Q: The target is a CVNH domain-containing protein from Hypocreales.

Target sequence: MKYSAIILSAGLVATAAAKDVSVCKGTGFTECIPITSAWTCDNLESKDGRPFVSGKVTSWGSCDIFSKSGCTGISNTVDTDGWSKFPFDVLSIRC

Starting antibody Fv, numbered sequentially along each chain: VH: QVQLQESGPGLVKPSETLSLTCTVSGSSLDRYLWHWVRQPPGKGLEGLGVIVSEDHAYYNSALMSRVTISKDNSKSQVSLKMSSLTAADTAVYYCARFGRGPGLDVWGQGTTVTVSS VL: DIQMTQSPSSLSASLGDRVTISCSASQGIGNDLNWYQQKPDGTVKLLIYYASKLQSGVPSRFSGSGSGTDYTLTISSLQPEDIATYYCQQDYTYPWTFGGGTKLEIK

Modelled complex:
């Protein structure tokens, strides 16, 4: 699938691996789709126009969630515990 | 165990600014939302606002010109400021956490504020 | 803002009775409806979230139902400790709003 690597000098390798996130159109983690995201901003596309209102990281760690496209607007974090209701509709994410 | 403790003045004069602090223990402020709610004597619960990020909150439409909510992660505190007080602002003031479940799953015990000359 | 209307405003019932409390929203709220209990000493706790989900530690005699604009809290067999005021609250859109409350007394 996606693999990302950032190589640092001095022998340390910092790998920015993609993370897996479930984003959902219903509260309480219902009607979900899987997303793979990394350090670059990913806009979340909703084919039926309904917003993403809950979600959680399904791999490890945390991601930043944003109320507008392009990782702008209001921001918060999402982790493996997730949000059974996001504090705002989420339009973009950056892991 | 998560505990919320409201603190502030019990008596305040009209036209002054109310400052309340909710001190949170047993929970980070991040990854939750924080609501201020009040209850005038003999009346129901009235939401004042919820802080949804470091620098953004949503407010009760009738009060939004007078209310500011902020948080300080380093002190584990959520604050309420309300300007231009009148006797109608006399109430018990609660802070509450919006849980991951969702819902306001932890409440403080409330602090009484009386606005009187 | 979404207006939340509770009925009745107060109610008396006997121990063991089935009690229902209604909450109506001024628009559809997608089951984003919570119920709270406020004891006479002022302490508040969450009973039901997302219209029908029972909060941890809440007795199973409490249940919630409804959809769209109309929601109901039910106590299947009233107990003495259920003397309280009950509030519904929508978290569908900001600002979050409460119903006017239902004061429950035991005969």
């Amino acid at each position: 699938m996606k693999y990302s690597a950032i190589i640092l000098s001095a022998g340390l390798v910092a790998t920015a691996a993609a993370k897996d996130v479930s984003v959902c159109k219903g509260t309480g983690f219902t009607e979900c789709i899987p997303i793979t995201s990394a350090w670059t901003c990913d806009n979340l596309e909703s084919k039926d126009g309904r917003p993403f209102v809950s979600g959680k990281v399904t791999s490890w760690g945390s991601c930043d969630i944003f109320s507008k496209s392009g990782c702008t607007g209001i921001s918060n974090t999402v982790d493996t515990d997730g949000w059974s209701k996001f504090p705002f509709d989420v339009l973009s994410i950056r892991c | 165990q998560v505990q919320l403790q409201e603190s502030g003045p019990g008596l305040v004069k009209p036209s002054e600014t109310l400052s309340l602090t909710c001190t949170v223990s047993g929970s980070s402020l991040d990854r939750y939302l924080w609501h201020w709610v009040r209850q005038p004597p003999g009346k129901g619960l009235e939401g004042l606002g919820v802080i949804v990020s470091e620098d953004h909150a949503y407010y009760n439409s009738a009060l939004m010109s007078r209310v500011t909510i902020s948080k300080d992660n380093s002190k584990s505190q959520v604050s309420l400021k309300m300007s231009s007080l009148t006797a109608a602002d006399t109430a018990v003031y609660y802070c509450a956490r919006f849980g991951r479940g969702p819902g306001l799953d932890v409440w403080g015990q409330g602090t009484t504020v009386t606005v009187s000359s | 803002d979404i207006q939340m209307t509770q009925s009745p405003s107060s109610l008396s019932a006997s121990l063991g009775d089935r009690v229902t409390i209604s909450c109506s929203a001024s628009q559809g709220i997608g089951n984003d409806l919570n119920w709270y209990q406020q004891k006479p000493d002022g302490t508040v706790k969450l009973l039901i979230y997302y219209a029908s989900k029972l909060q941890s530690g809440v007795p199973s005699r409490f249940s919630g139902s409804g959809s769209g604009t109309d929601y109901t809290l039910t106590i299947s067999s009233l107990q003495p400790e259920d003397i309280a005021t009950y509030y519904c609250q929508q978290d569908y859109t900001y600002p979050w709003t409460f119903g006017g409350g239902t004061k429950l007394e035991i005969k």

A: All the structures and binding effects discussed here are predicted by computation, and none is measured.

Q: What comes of arginine in place of VH Ser53, with tryptophan in place of VL Tyr92?

A: The mutant is far inferior by the score to the starting design, which remains the incumbent. VH Ser53 only grazes target Ile74 and Ser75, as VL Tyr92 does target Lys85. The mutant has no reliable pose, so crowding by the larger side chains is only a guess.

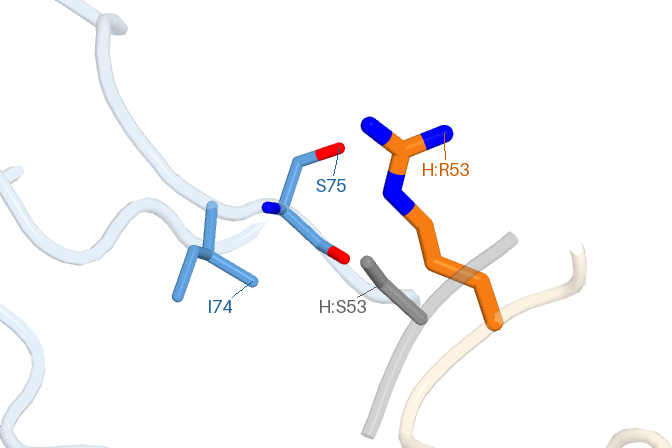
Arginine in place of VH Ser53 near target Ile74 and Ser75, with the old side chain gray, the new one orange and target residues blue. Each close-up shows one of several predicted models, with close polar atoms joined by dashes; the description keeps to bonds found in a majority of the models.

Q: And tryptophan in place of VH Tyr58, with histidine in place of VL Tyr50?

A: The calculation strongly disfavors them. VH Tyr58 rests against target Ile74, while VL Tyr50 touches and hydrogen-bonds to target Thr27. Both replacements are aromatic but differ in size and polar groups. Their contacts are uncertain, and either could be responsible.

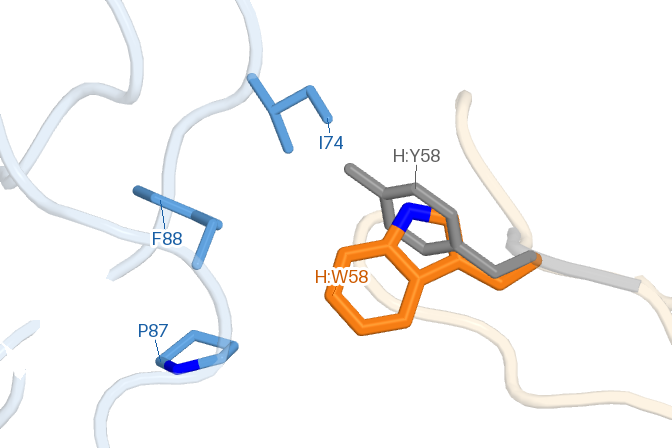
Tryptophan in place of VH Tyr58, with target Ile74, Pro87 and Phe88.

Q: What about glycine in place of VH Ser53?

A: By the model, binding is much less likely. Serine's faint contact with target Ile74 and Ser75 hardly explains this, and no dependable complex emerges. Glycine may make CDR-H2 too flexible.

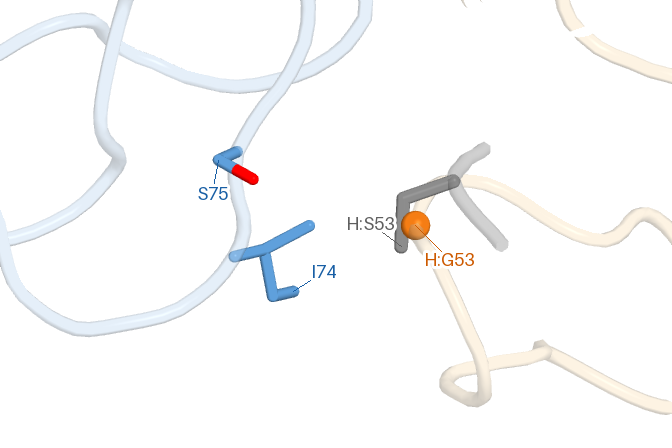
Glycine in place of VH Ser53, beside target Ile74 and Ser75.

Q: How does tyrosine in place of VH Val52 fare?

A: It scores as far inferior. Valine lies against target Pro87, and its backbone hydrogen-bonds to target Asn76. Tyrosine's placement is unresolved, but its ring may be too large for this spot.

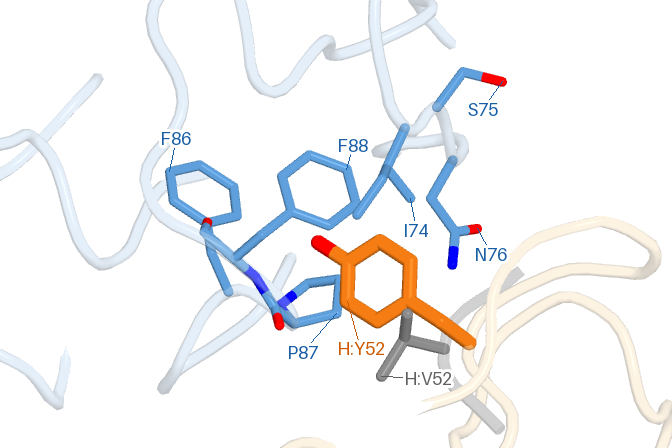
Tyrosine in place of VH Val52, overlaid on the incumbent's pose, with target Ile74, Ser75, Asn76, Phe86, Pro87 and Phe88.

Q: And phenylalanine in place of VH Val52, with arginine in place of VL Tyr50?

A: This pair is heavily disfavored by the calculation. The original residues meet target Pro87 and Thr27 respectively, whereas the mutant finds no convincing fit. Bulk at VH 52 is again plausible, though the new charge could also matter.

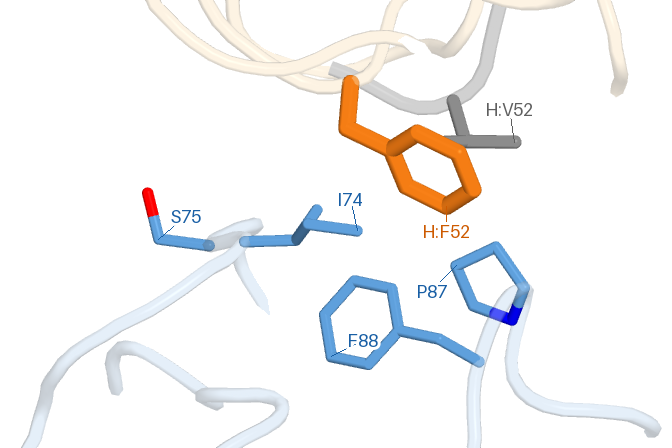
Phenylalanine in place of VH Val52, with target Ile74, Ser75, Pro87 and Phe88.

Q: What happens with lysine in place of VH Arg100?

A: The model makes this mutant much less likely to bind. The CDR-H3 arginine forms salt bridges with target Asp79 and Asp81, and its backbone hydrogen-bonds to target Ser84. Lysine keeps the charge but yields no trustworthy pose, suggesting that arginine's reach or flat guanidinium group matters.

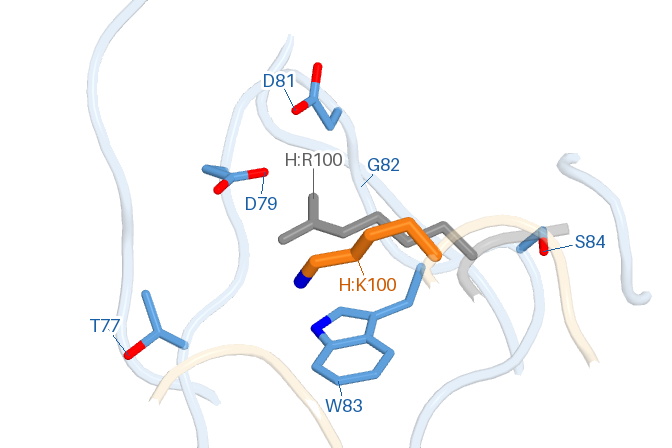
Lysine in place of VH Arg100, with target Asp79, Asp81, Trp83 and Ser84.

Q: What about aspartate in place of VH Leu33, with valine in place of VH Phe98?

A: By the score, they are greatly inferior. Leucine nestles against target Trp83 and Pro87, and phenylalanine against target Lys85. The new contacts are unknown, but burying a charge beside nonpolar rings could be costly, as could losing phenylalanine's bulk.

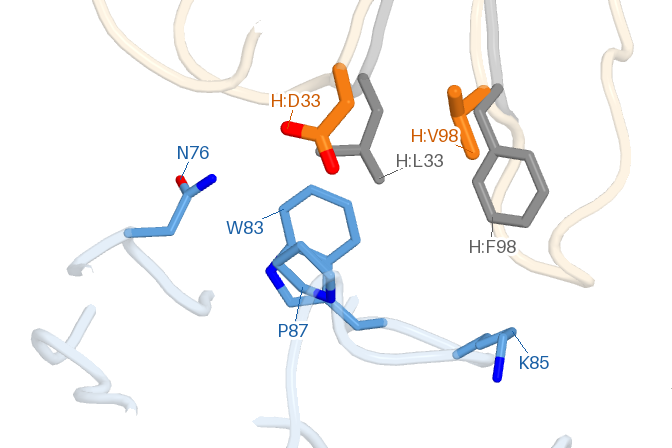
Aspartate in place of VH Leu33 and valine in place of VH Phe98, overlaid on the incumbent's pose, with target Asn76, Trp83, Lys85 and Pro87.

Q: And leucine in place of VH Val52?

A: The calculation disfavors it sharply. Valine's contacts with target Asn76 and Pro87 give way to an uncertain arrangement. Since leucine is also hydrophobic, the position seems to need valine's compact shape.

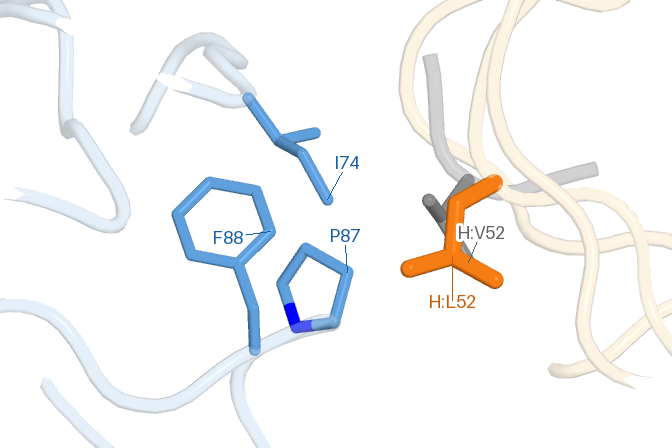
Leucine in place of VH Val52, near target Ile74, Pro87 and Phe88.

Q: What follows from tyrosine in place of VH Leu33, with asparagine in place of VL Tyr92?

A: Binding becomes far less likely in the model, with no settled pose. Leucine's fit against target Trp83 and Pro87 looks more substantial than VL Tyr92's brush with target Lys85, but the two effects cannot be separated.

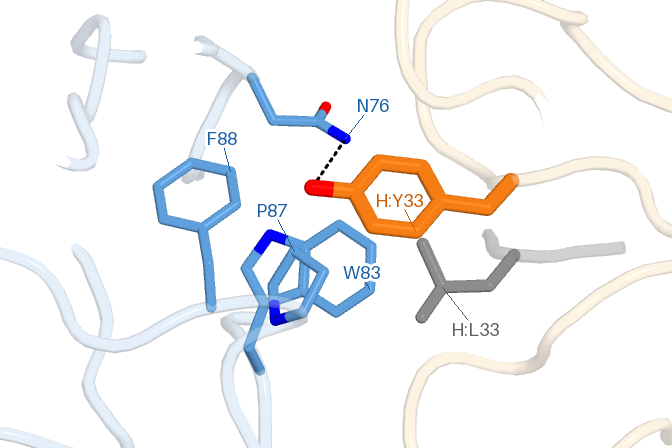
Tyrosine in place of VH Leu33, with target Asn76, Trp83, Pro87 and Phe88.

Q: How about glutamate in place of VL Asp91?

A: That is far inferior by the score. This CDR-L3 aspartate leans on target Lys85 and hydrogen-bonds to it through its own backbone. Glutamate cannot be placed reliably; its extra length may crowd the site.

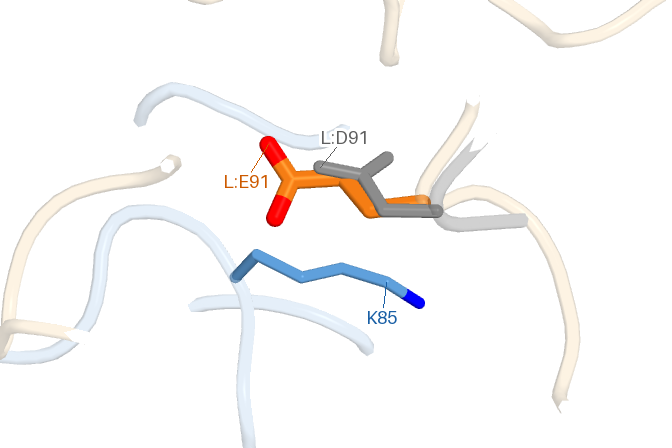
Glutamate in place of VL Asp91, beside target Lys85.

Q: And methionine in place of VH Arg31?

A: It is strongly disfavored by the calculation. The CDR-H1 arginine sits against target Asp79 and forms a salt bridge with it. Neutral methionine cannot supply that pairing, which may be why no clear complex forms.

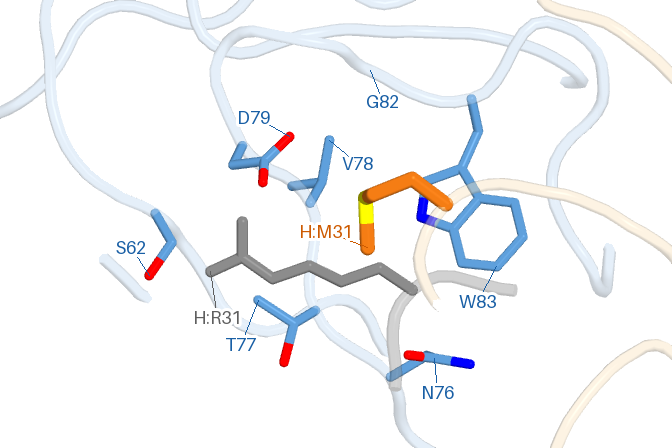
Methionine in place of VH Arg31, with target Asn76, Thr77, Asp79 and Trp83.

Q: What about proline in place of VH Gly99, with glutamate in place of VH Gly101?

A: This mutant is superior by the score and becomes the incumbent. VH Gly99 has no lasting target contact, while proline grazes target Trp83. VH 101 trades its backbone hydrogen bond to target Ser84 for a light touch. Between them, VH Arg100 leaves target Asp81, losing that salt bridge, and settles against target Gly82 and Trp83. Replacing the glycines may stiffen CDR-H3 usefully, though neither mutation can take sole credit.

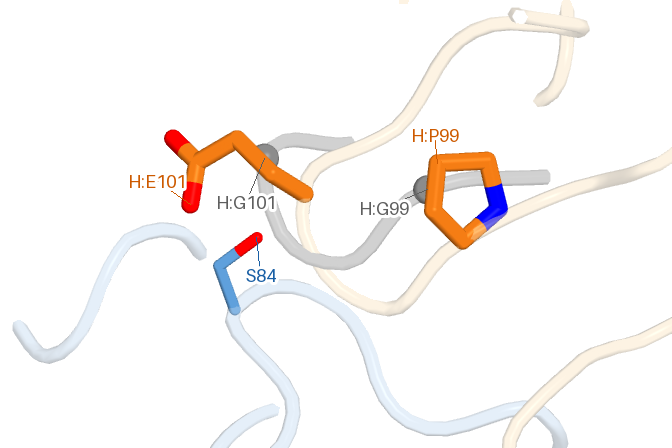
Glutamate in place of VH Gly101 and proline in place of VH Gly99, with target Ser84.

Q: And serine in place of VH Asp30, with proline in place of VH Leu33?

A: By the model, this is much less likely to bind than the new incumbent. Aspartate only skims target Asn76, whereas leucine lies on target Trp83 and Pro87. The mutant's pose is doubtful; proline might remove that packing or distort the backbone.

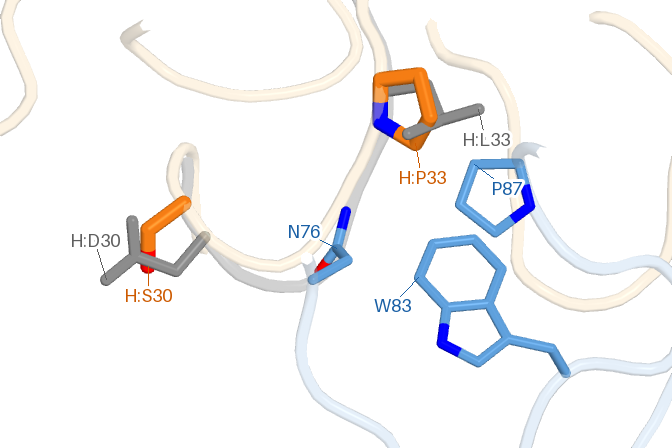
Proline in place of VH Leu33 and serine in place of VH Asp30, with target Asn76, Trp83 and Pro87.

Q: What comes of threonine in place of VH Asp55, with arginine in place of VH Phe98?

A: The calculation strongly favors the pair, and both carry forward. Neither residue at VH 55 holds a target contact, and in the incumbent neither does VH Phe98. Arginine lies along target Lys85 and hydrogen-bonds to its backbone. VH Arg100 gains a backbone-to-backbone bond with that lysine but loses its packing on target Gly82, while VL Asp91 eases off the lysine. A long donor reaching the target's backbone plausibly helps, although threonine may contribute too.

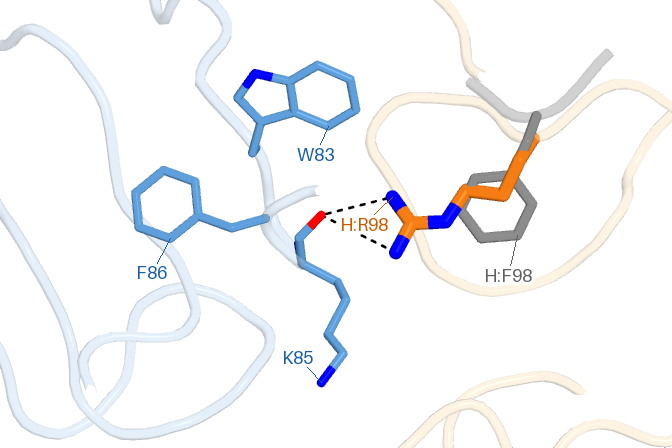
Arginine in place of VH Phe98, with target Trp83, Lys85 and Phe86.

Q: How does tyrosine in place of VH Arg100 fare?

A: It is far inferior by the score. Tyrosine keeps the contact with target Trp83 and the backbone bonds to target Ser84, and also presses against that serine. However, the backbone bond to target Lys85 disappears, as does a salt bridge from VH Arg31 to target Asp81. Aromatic packing seems a poor substitute for arginine beside this acidic loop.

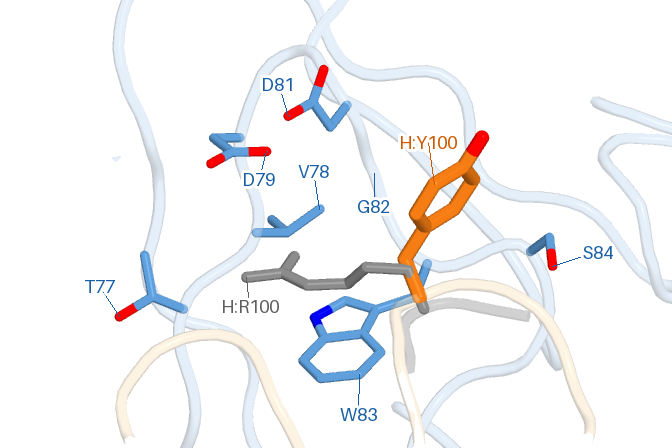
Tyrosine in place of VH Arg100, with target Asp79, Asp81, Trp83 and Ser84.

Q: And threonine in place of VL Asp91?

A: The model finds it more likely to bind, making it the incumbent. Both residues only brush target Lys85, so direct contact does not explain the gain. Elsewhere, VL Tyr50 gains hydrogen bonds to the side chain and backbone of target Ser84. A short, neutral residue may let VL settle in a way that aspartate and glutamate do not.

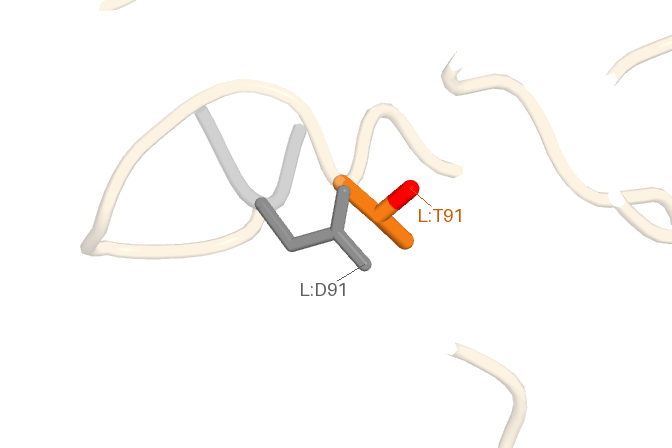
Threonine in place of VL Asp91, with no target residue near enough to draw.

Q: What about lysine in place of VH Arg98, with arginine in place of VL Tyr92?

A: They are heavily disfavored by the calculation. VH Arg98 hydrogen-bonds to the backbone of target Lys85, and VL Tyr92 now bonds to that lysine through its own backbone. No credible pose remains. Lysine may miss arginine's geometry, or the added VL charge may repel target Lys85.

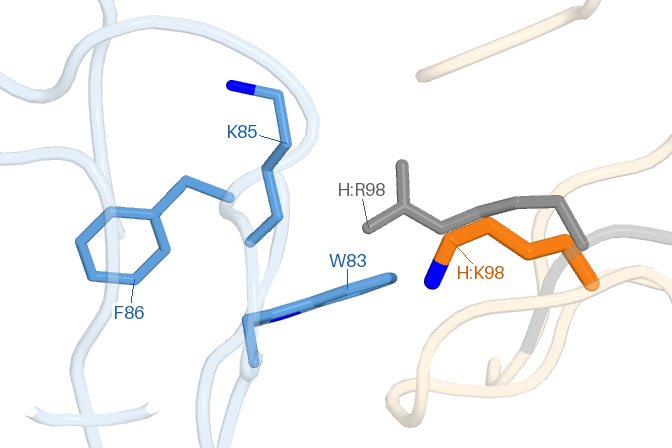
Lysine in place of VH Arg98, with target Trp83, Lys85 and Phe86.

Q: And phenylalanine in place of both VH Leu33 and VL Tyr50?

A: The score marks this mutant as far inferior. Leucine fits against target Trp83 and Pro87, while tyrosine touches target Thr27 and hydrogen-bonds to target Ser84. The new contacts are unresolved, so added bulk in VH and the missing hydroxyl in VL are both candidates.

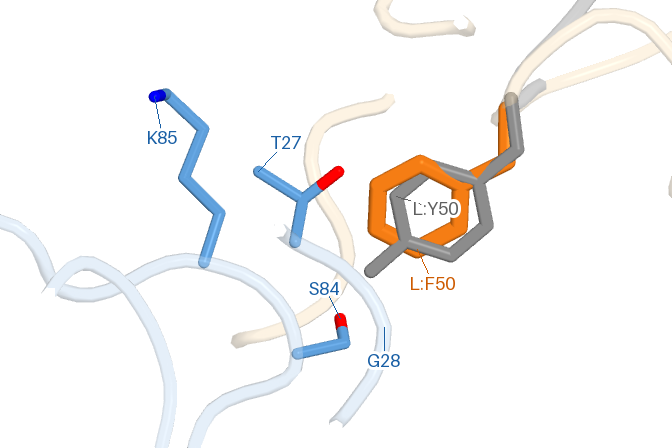
Phenylalanine in place of VL Tyr50, with target Thr27, Gly28, Ser84 and Lys85.

Q: Which design is best overall?

A: It is the incumbent carrying VH Thr55, Arg98, Pro99 and Glu101 with VL Thr91. It is far superior to the start by the score, and its interface is predicted with confidence.

Final sequence: VH: QVQLQESGPGLVKPSETLSLTCTVSGSSLDRYLWHWVRQPPGKGLEGLGVIVSETHAYYNSALMSRVTISKDNSKSQVSLKMSSLTAADTAVYYCARRPREPGLDVWGQGTTVTVSS VL: DIQMTQSPSSLSASLGDRVTISCSASQGIGNDLNWYQQKPDGTVKLLIYYASKLQSGVPSRFSGSGSGTDYTLTISSLQPEDIATYYCQQTYTYPWTFGGGTKLEIK

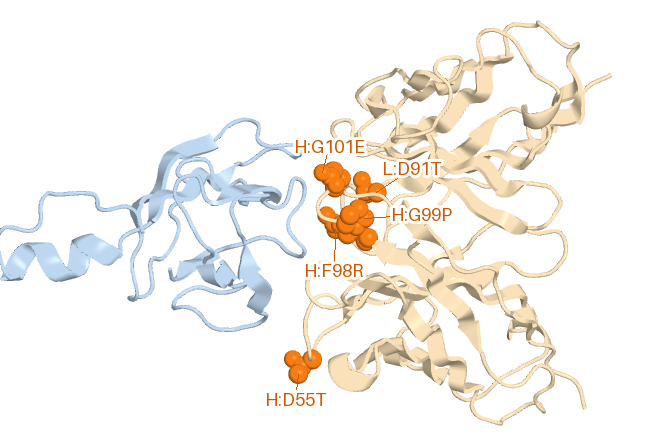
The whole final complex, with the target pale blue, the binder pale orange and side chains that differ from the start as orange spheres.

Q: What does this target want from a binder?

A: The predictions favor arginines at VH 31 and 100, facing the acidic patch of target Asp79 and Asp81. They also favor hydrogen bonds to the backbone of target Ser84 and Lys85, supplied by VH Arg98, VH Arg100 and VL Tyr50, with proline and glutamate together replacing the glycines at VH 99 and 101. Target Lys85 is further held by a salt bridge from VL Asp32, packing from VH Pro102 and the backbone of VL Tyr92. Nearby, VL 91 does better with threonine than with an acid.

On the nonpolar side, the favored design keeps modest aliphatic residues, with VH Leu33 against target Trp83 and Pro87, and VH Val52 against that proline. Rings complete the surface, with VH His56 and Tyr58 on target Ile74 and VL Tyr94 on target Pro87.

The predictions disfavor larger residues at VH 52, glycine at VH 53, methionine at VH 31, and lysine or tyrosine at VH 100. Replacing VH Leu33 or VL Tyr50 also looks risky, though that evidence comes only from paired mutations.